User: The target is mouse Norrin: KTDSSFLMDSQRCMRHHYVDSISHPLYKCSSKMVLLARCEGHCSQASRSEPLVSFSTVLKQPFRSSCHCCRPQTSKLKALRLRCSGGMRLTATYRYILSCHCEECSS

The starting antibody Fv is: VH: EVQLVQSGAEVKKPGSSVKVSCKASGYTFTKYKIHWVRQAPGQGLEWIGEILPLVGLAKYNQKFKDRATLTVDKSTSTAYMELSSLRSEDTAVYYCARKDLEDDEDLFDVWGQGTLVTVSS VL: DIQMTQSPSSVSASVGDRVTITCKASQSVYNFLAWYQQKPGKSPKLLIYKDKGPQSGVPSRFSDSGSGTDFTLTISSLQPEDFATYFCQQLYDKPITFGGGTKVEIK

A model of the two together, with the target as the first chain:
């Protein structure tokens, strides 16, 4: 592998913090710098396709496929409030990610 | 027991830089923003900027963005404000103050004792 | 930037006097305005946030009024311990801005 393989090892599925400046798309509100978390990185069995062996005369599914995605494992509900024109406050809610894991990519 | 303790007074020449420290104790450092404000003689308070210690990301009052640098050292729970290209009008008491990350308001519950920076030739 | 203009710059008054301090904003800050007290050699202390009222432990002689651009802090019966500098802070928009301060001196 190339030097990029060492970088891929450091990019394993994990939680990373970042900051976003949250403002409302329609109302005039002060923006708020918010500490957030996201899941990103590689899963060791990210995509796999394997042949299915069958003794049947009809093989409807010739391959067994799986994929793994880096997704939130645990999170908590959090709210933030923006100060808006007219003395109004608007509340937004979001999930703050506490941990990440690899799981099968299914909806 | 919650404290912000700042470094001592400094006398600087025009054109130089100053770096003021703000050591936090008695609380979880990464749960709070650190803000920096200053108070010049005969003037009110002036907001310099803020920093999120967990990620080290800072935002600045536009007036200071070319000269001010906010940093943190999480291992020592210490925030730093560096101001470069000092002028005589930068003479002021510099304060650090904290704000709960989960509080909606930019109200400061704990302040450092202040650091006098004097800029003179 | 929202400018906060505070008056008077100083006042001399006797114990028991009514003292009134004003702040004027260059544009509406609605009800997002706070008042601080700063005693000599000490850090500022929050007295009143307009939206939430007086902080715990703040004597009832301290009150505020106003909205929009014109705000008033009133000390109804000045006490010896009220010798301090008072200033306002707008909380509507960044950069955070403060009034120039009013020094209250007791005769």
């Amino acid at each position: 592998k190339t030097d990029s393989s060492f970088l891929m090892d450091s990019q394993r599925c994990m939680r990373h913090h970042y900051v976003d400046s949250i403002s409302h798309p329609l109302y005039k509100c002060s923006s708020k710098m918010v500490l957030l978390a996201r899941c990103e990185g590689h899963c060791s069995q990210a995509s796999r396709s394997e042949p299915l062996v069958s003794f049947s005369t009809v093989l409807k599914q010739p391959f067994r496929s799986s994929c793994h995605c880096c997704r939130p494992q645990t999170s908590k509900l959090k709210a933030l409030r923006l100060r808006c024109s007219g003395g109004m406050r608007l509340t937004a809610t979001y999930r703050y990610i506490l941990s990440c894991h690899c799981e099968e990519c299914s909806s | 027991e919650v404290q912000l303790v700042q470094s001592g007074a400094e006398v600087k020449k025009p054109g130089s830089s100053v770096k003021v420290s703000c050591k936090a104790s008695g609380y979880t450092f990464t749960k709070y923003k650190i803000h920096w404000v200053r108070q010049a003689p005969g003037q009110g308070l002036e907001w310099i900027g803020e920093i999120l210690p967990l990620v080290g990301l800072a935002k600045y009052n536009q007036k200071f963005k070319d000269r001010a640098t906010l940093t943190v050292d999480k291992s020592t729970s210490t925030a730093y404000m560096e101001l470069s290209s000092l002028r005589s009008e930068d003479t002021a008491v510099y304060y650090c103050a904290r704000k709960d990350l989960e509080d909606d308001e930019d109200l400061f519950d704990v302040w450092g004792q202040g650091t006098l920076v004097t800029v003179s030739s | 930037d929202i400018q906060m203009t505070q008056s008077p710059s100083s006042v001399s008054a006797s114990v028991g006097d009514r003292v009134t301090i004003t702040c004027k904003a260059s544009q509406s800050v609605y009800n997002f305005l706070a008042w601080y007290q700063q005693k000599p050699g000490k850090s500022p202390k929050l007295l009143i946030y307009k939206d939430k009222g007086p902080q715990s432990g703040v004597p009832s002689r301290f009150s505020d009024s106003g909205s929009g651009t014109d705000f008033t802090l009133t000390i109804s019966s000045l006490q010896p311990e009220d010798f301090a500098t008072y200033f306002c802070q707008q909380l509507y928009d960044k950069p955070i801005t403060f009034g120039g301060g009013t020094k209250v001196e007791i005769k």

Advisor: All structures and binding outcomes here come from computation, not from measurement.

User: Numbering each chain sequentially, what does heavy V55N do in the first round?

Advisor: It is predicted to be damaging. Heavy Val55, in CDR-H2, rests against Norrin's His17, whereas the asparagine variant cannot be placed reliably. A polar amide may be a poor substitute at this nonpolar contact. Valine stays.

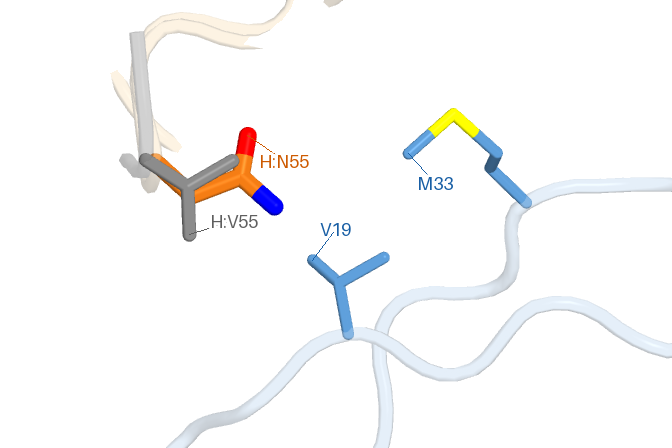
Heavy V55N near Norrin Val19 and Met33, with the old binder overlaid on the new pose, the old side chain gray, the new one orange and target residues blue. Dashes in these pictures mark polar contacts in a single prediction; some don't hold up in repeat predictions, and the text doesn't count them.

User: What about its neighbor, heavy L54M?

Advisor: The replacement is predicted to be tolerated. Methionine lies against Norrin's His17 and Leu35 just as leucine does, suggesting that either hydrophobic chain can cover this patch. With no advantage, it is not kept.

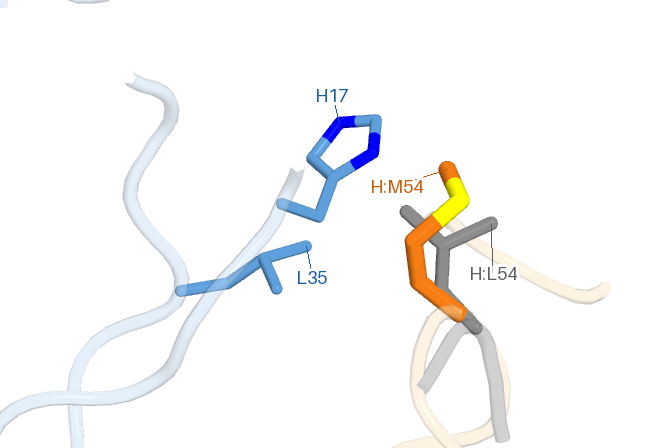
Heavy L54M beside Norrin His17 and Leu35.

User: How does light F32Y fare?

Advisor: It ranks worse and is dropped. Light Phe32, in CDR-L1, sits against Norrin's Arg83, Gly87 and Arg89. Tyrosine adds only a hydroxyl, which may be hard to accommodate there, but no dependable pose is available to confirm this.

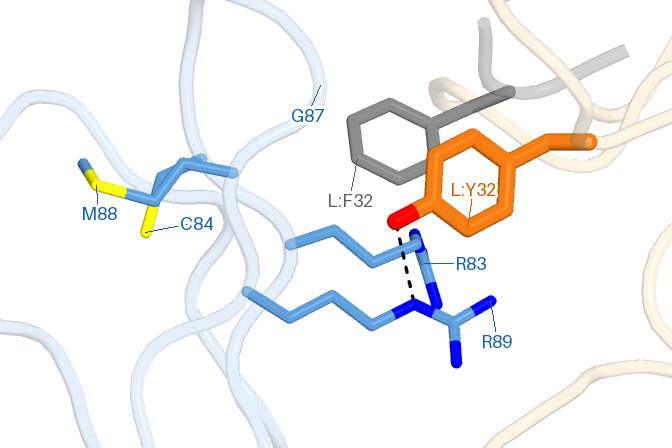
Light F32Y with Norrin Arg83, Cys84, Gly87, Met88 and Arg89.

User: And light N31K+Y92F together?

Advisor: The pair ranks about level with the parent sequence, so neither is adopted. Light Asn31 only grazes Norrin's Gly87; lysine makes fuller contact but brings a positive charge near the target's Arg89. In CDR-L3, Phe92 keeps the backbone hydrogen bond to Norrin's Ser30 and the contact with Cys84, while trading Ser85 for Arg83. Some heavy chain salt bridges also disappear, so gains and losses may cancel.

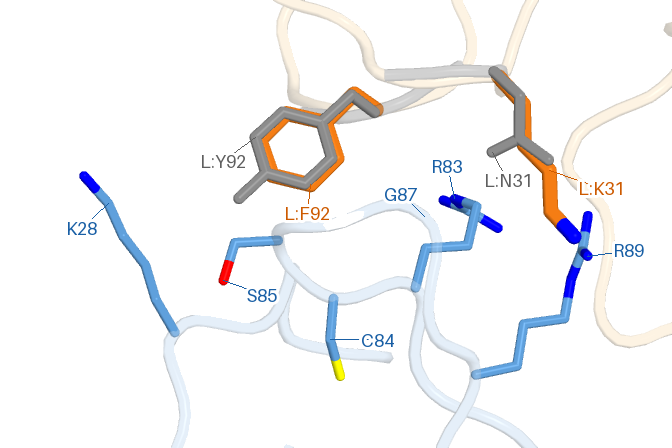
Light N31K+Y92F with Norrin Lys28, Arg83, Cys84, Ser85, Gly87 and Arg89.

User: What happens with light D51E?

Advisor: It is computed to be neutral. Light Asp51, in CDR-L2, forms a salt bridge with Norrin's Arg89. Glutamate preserves the charge, but its modelled placement is too uncertain to show whether the bridge survives. Aspartate remains.

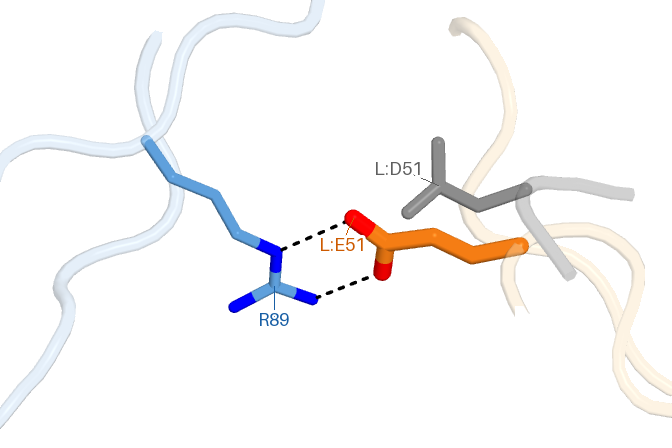
Light D51E next to Norrin Arg89.

User: What does heavy L52V do?

Advisor: It brings a slight predicted gain. Heavy Leu52, in CDR-H2, touches Norrin's Val19 and Met33. Valine keeps only the Val19 contact, and heavy Val55 now reaches that residue too. The shorter side chain may let the loop settle against the target strand. This variant becomes the parent sequence.

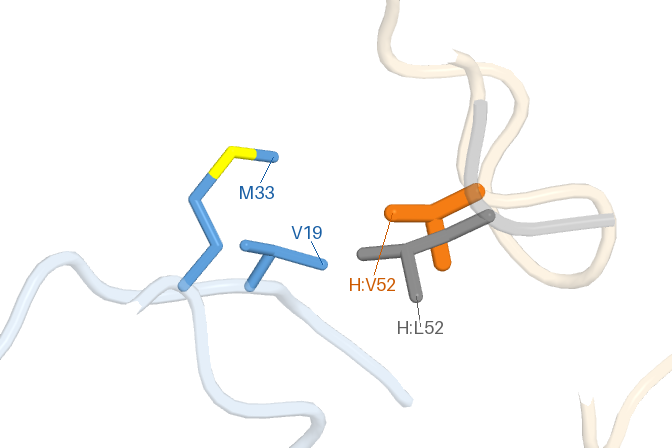
Heavy L52V with Norrin Val19 and Met33.

User: On that background, how does heavy E105D rank?

Advisor: It ranks better and is carried forward. In the parent sequence, Glu105 of CDR-H3 pairs only with Norrin's Arg89, while aspartate forms salt bridges with both Arg83 and Arg89. Being one methylene shorter, it plausibly holds the same charge in a better position between the arginines.

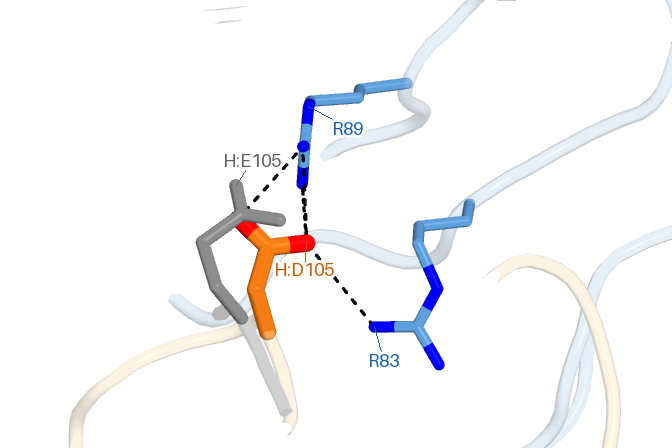
Heavy E105D with Norrin Arg83 and Arg89.

User: What comes of light F32W+Y92F?

Advisor: This combination is predicted to stabilize the complex, and both replacements enter the parent sequence. Light Phe32 at this point contacts Norrin's Arg83 and Gly87. Tryptophan extends that coverage to Met88 and Arg89 and donates a hydrogen bond to the backbone of Cys84, which a phenyl ring cannot do.

Light Phe92 retains tyrosine's contacts with the target's Cys84 and Ser85 and adds Lys28, while light Leu91 now leans on Arg83. The broader indole is an appealing explanation, but the replacements arrive together, so neither can take sole credit.

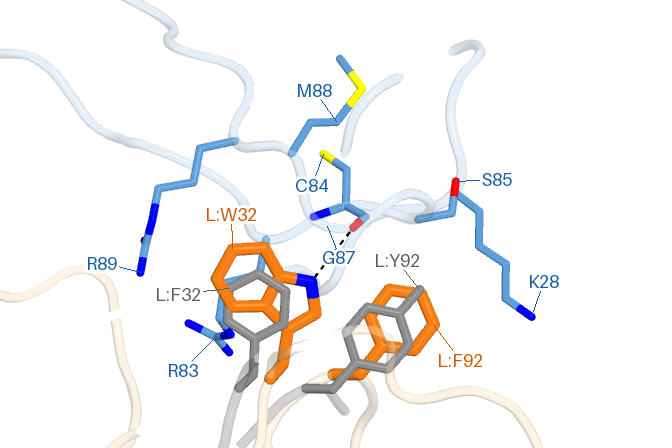
Light F32W+Y92F among Norrin Lys28, Arg83, Cys84, Ser85, Gly87, Met88 and Arg89.

User: How about light Y30H?

Advisor: The ranking hardly moves. Light Tyr30 lies along Norrin's Ser85, Gly86 and Gly87. Histidine keeps the Ser85 contact and hydrogen bonds to the backbone of Gly86, perhaps making up for its smaller surface. Tyrosine is retained.

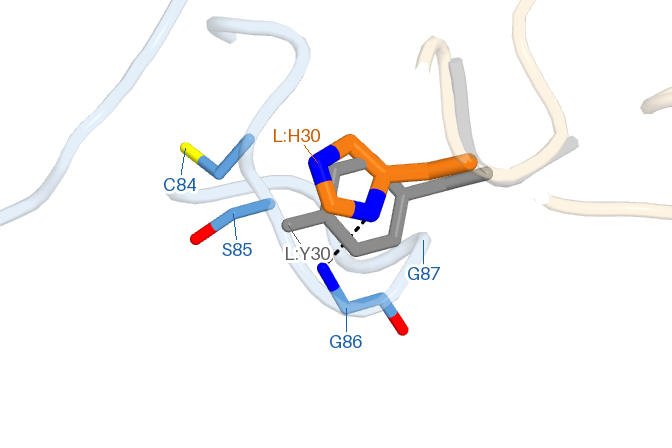
Light Y30H with Norrin Cys84, Ser85, Gly86 and Gly87.

User: What is the result for heavy E102D?

Advisor: Neither a gain nor a loss is predicted, and heavy Glu102 stays. Both acids form a salt bridge from CDR-H3 to Norrin's Lys78, so charge seems to matter more than reach here.

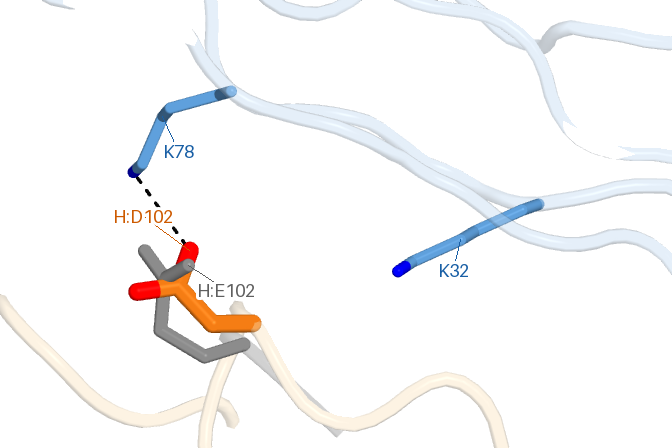
Heavy E102D near Norrin Lys32 and Lys78.

User: And the round with light N31H?

Advisor: It is predicted to be tolerated, without earning a place in the parent sequence. Histidine meets Norrin's Gly87 more fully than asparagine does. Nearby, light Tyr30 and Phe92 gain hydrogen bonds, but light Trp32 loses its bond to the target's Cys84 and its contact with Met88. The interactions appear to be redistributed with little net effect.

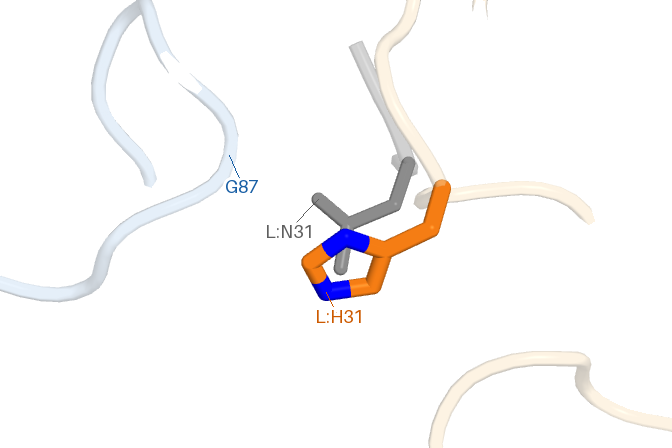
Light N31H beside Norrin Gly87.

User: Where does heavy L54I land?

Advisor: It ranks alongside the parent sequence, so leucine is kept. Isoleucine covers the same Norrin residues, His17 and Leu35. Together with the methionine result, this suggests a hydrophobic site that is permissive about shape.

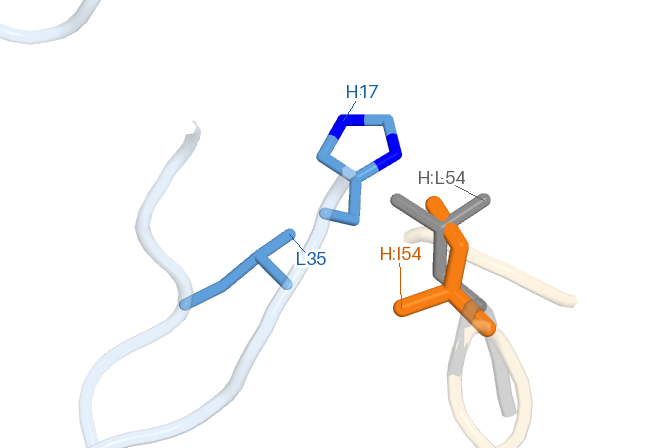
Heavy L54I with Norrin His17 and Leu35.

User: What follows from heavy L57V?

Advisor: It is computed to be favorable and joins the parent sequence. Both leucine and valine at this CDR-H2 position touch Norrin's Val19, so the direct contact does not explain the difference. Heavy Val55 gains a contact with the target's Leu35, however, hinting that a smaller neighbor lets the loop fit more closely.

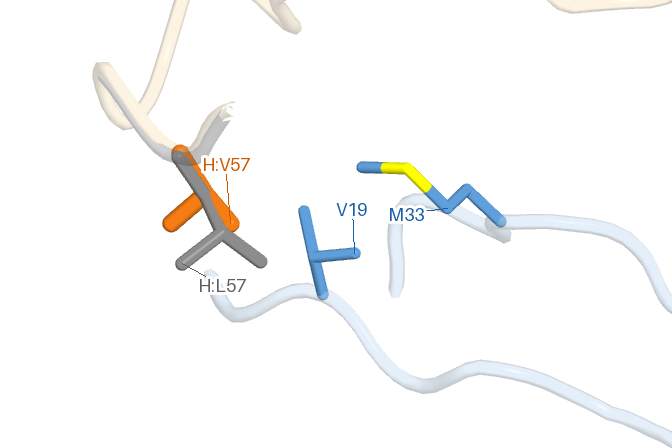
Heavy L57V near Norrin Val19 and Met33.

User: What about heavy V52I + light W32F?

Advisor: The predicted outcome is essentially unchanged, and neither replacement is kept. Heavy Ile52 reaches Norrin's Met33 as well as the Val19 that valine touches. Light Phe32 holds on to the target's Arg83, Gly87 and Arg89 but gives up Met88 and the hydrogen bond to Cys84. Heavy Asp104 also loses its salt bridge to Norrin's Arg81. One replacement could be offsetting the other, or both could matter little.

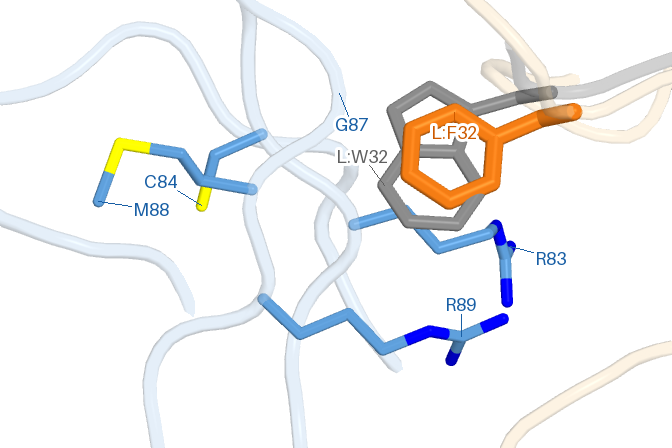
Light W32F with Norrin Arg83, Cys84, Gly87, Met88 and Arg89.

User: Which design ranks best overall?

Advisor: The one carrying heavy L52V+L57V+E105D and light F32W+Y92F. It ranks far better than the start, and its interface is predicted with moderate confidence. Its sequence is: VH: EVQLVQSGAEVKKPGSSVKVSCKASGYTFTKYKIHWVRQAPGQGLEWIGEIVPLVGVAKYNQKFKDRATLTVDKSTSTAYMELSSLRSEDTAVYYCARKDLEDDDDLFDVWGQGTLVTVSS VL: DIQMTQSPSSVSASVGDRVTITCKASQSVYNWLAWYQQKPGKSPKLLIYKDKGPQSGVPSRFSDSGSGTDFTLTISSLQPEDFATYFCQQLFDKPITFGGGTKVEIK

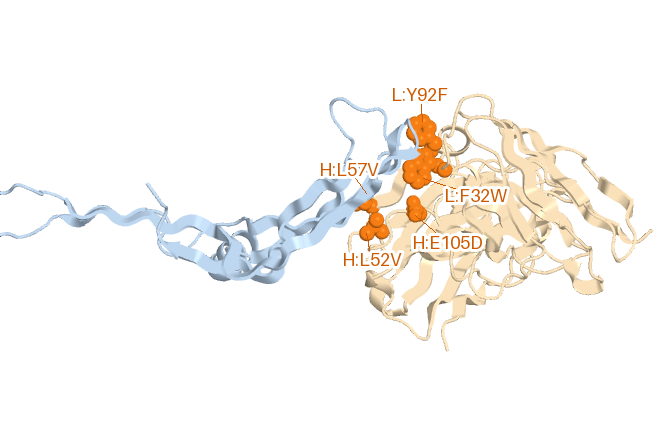
The whole final complex, with Norrin pale blue, the binder pale orange and side chains that differ from the start as orange spheres.

User: What does this target want from a binder?

Advisor: The predictions favor acidic side chains facing Norrin's basic strands. Heavy Glu102 pairs with the target's Lys78, heavy Asp104 with Lys32 and Arg81, heavy Asp105 with Arg83 and Arg89, and heavy Asp106 with Arg83. Light Asp51 and Tyr49 also engage Arg89. The shorter acid is preferred at heavy 105, while either serves at heavy 102.

Against Norrin's His17, Val19 and Leu35, they favor compact hydrophobic residues in CDR-H2: valines at heavy 52, 55 and 57, with leucine, isoleucine or methionine at heavy 54. Along the target's stretch from Arg83 to Arg89, they favor light chain aromatics, with Trp32 and Phe92 as a pair and tyrosine or histidine at position 30.

The replacements to avoid, on these predictions, are asparagine at heavy 55 and tyrosine at light 32. Extra contact from light 31 brings no evident benefit.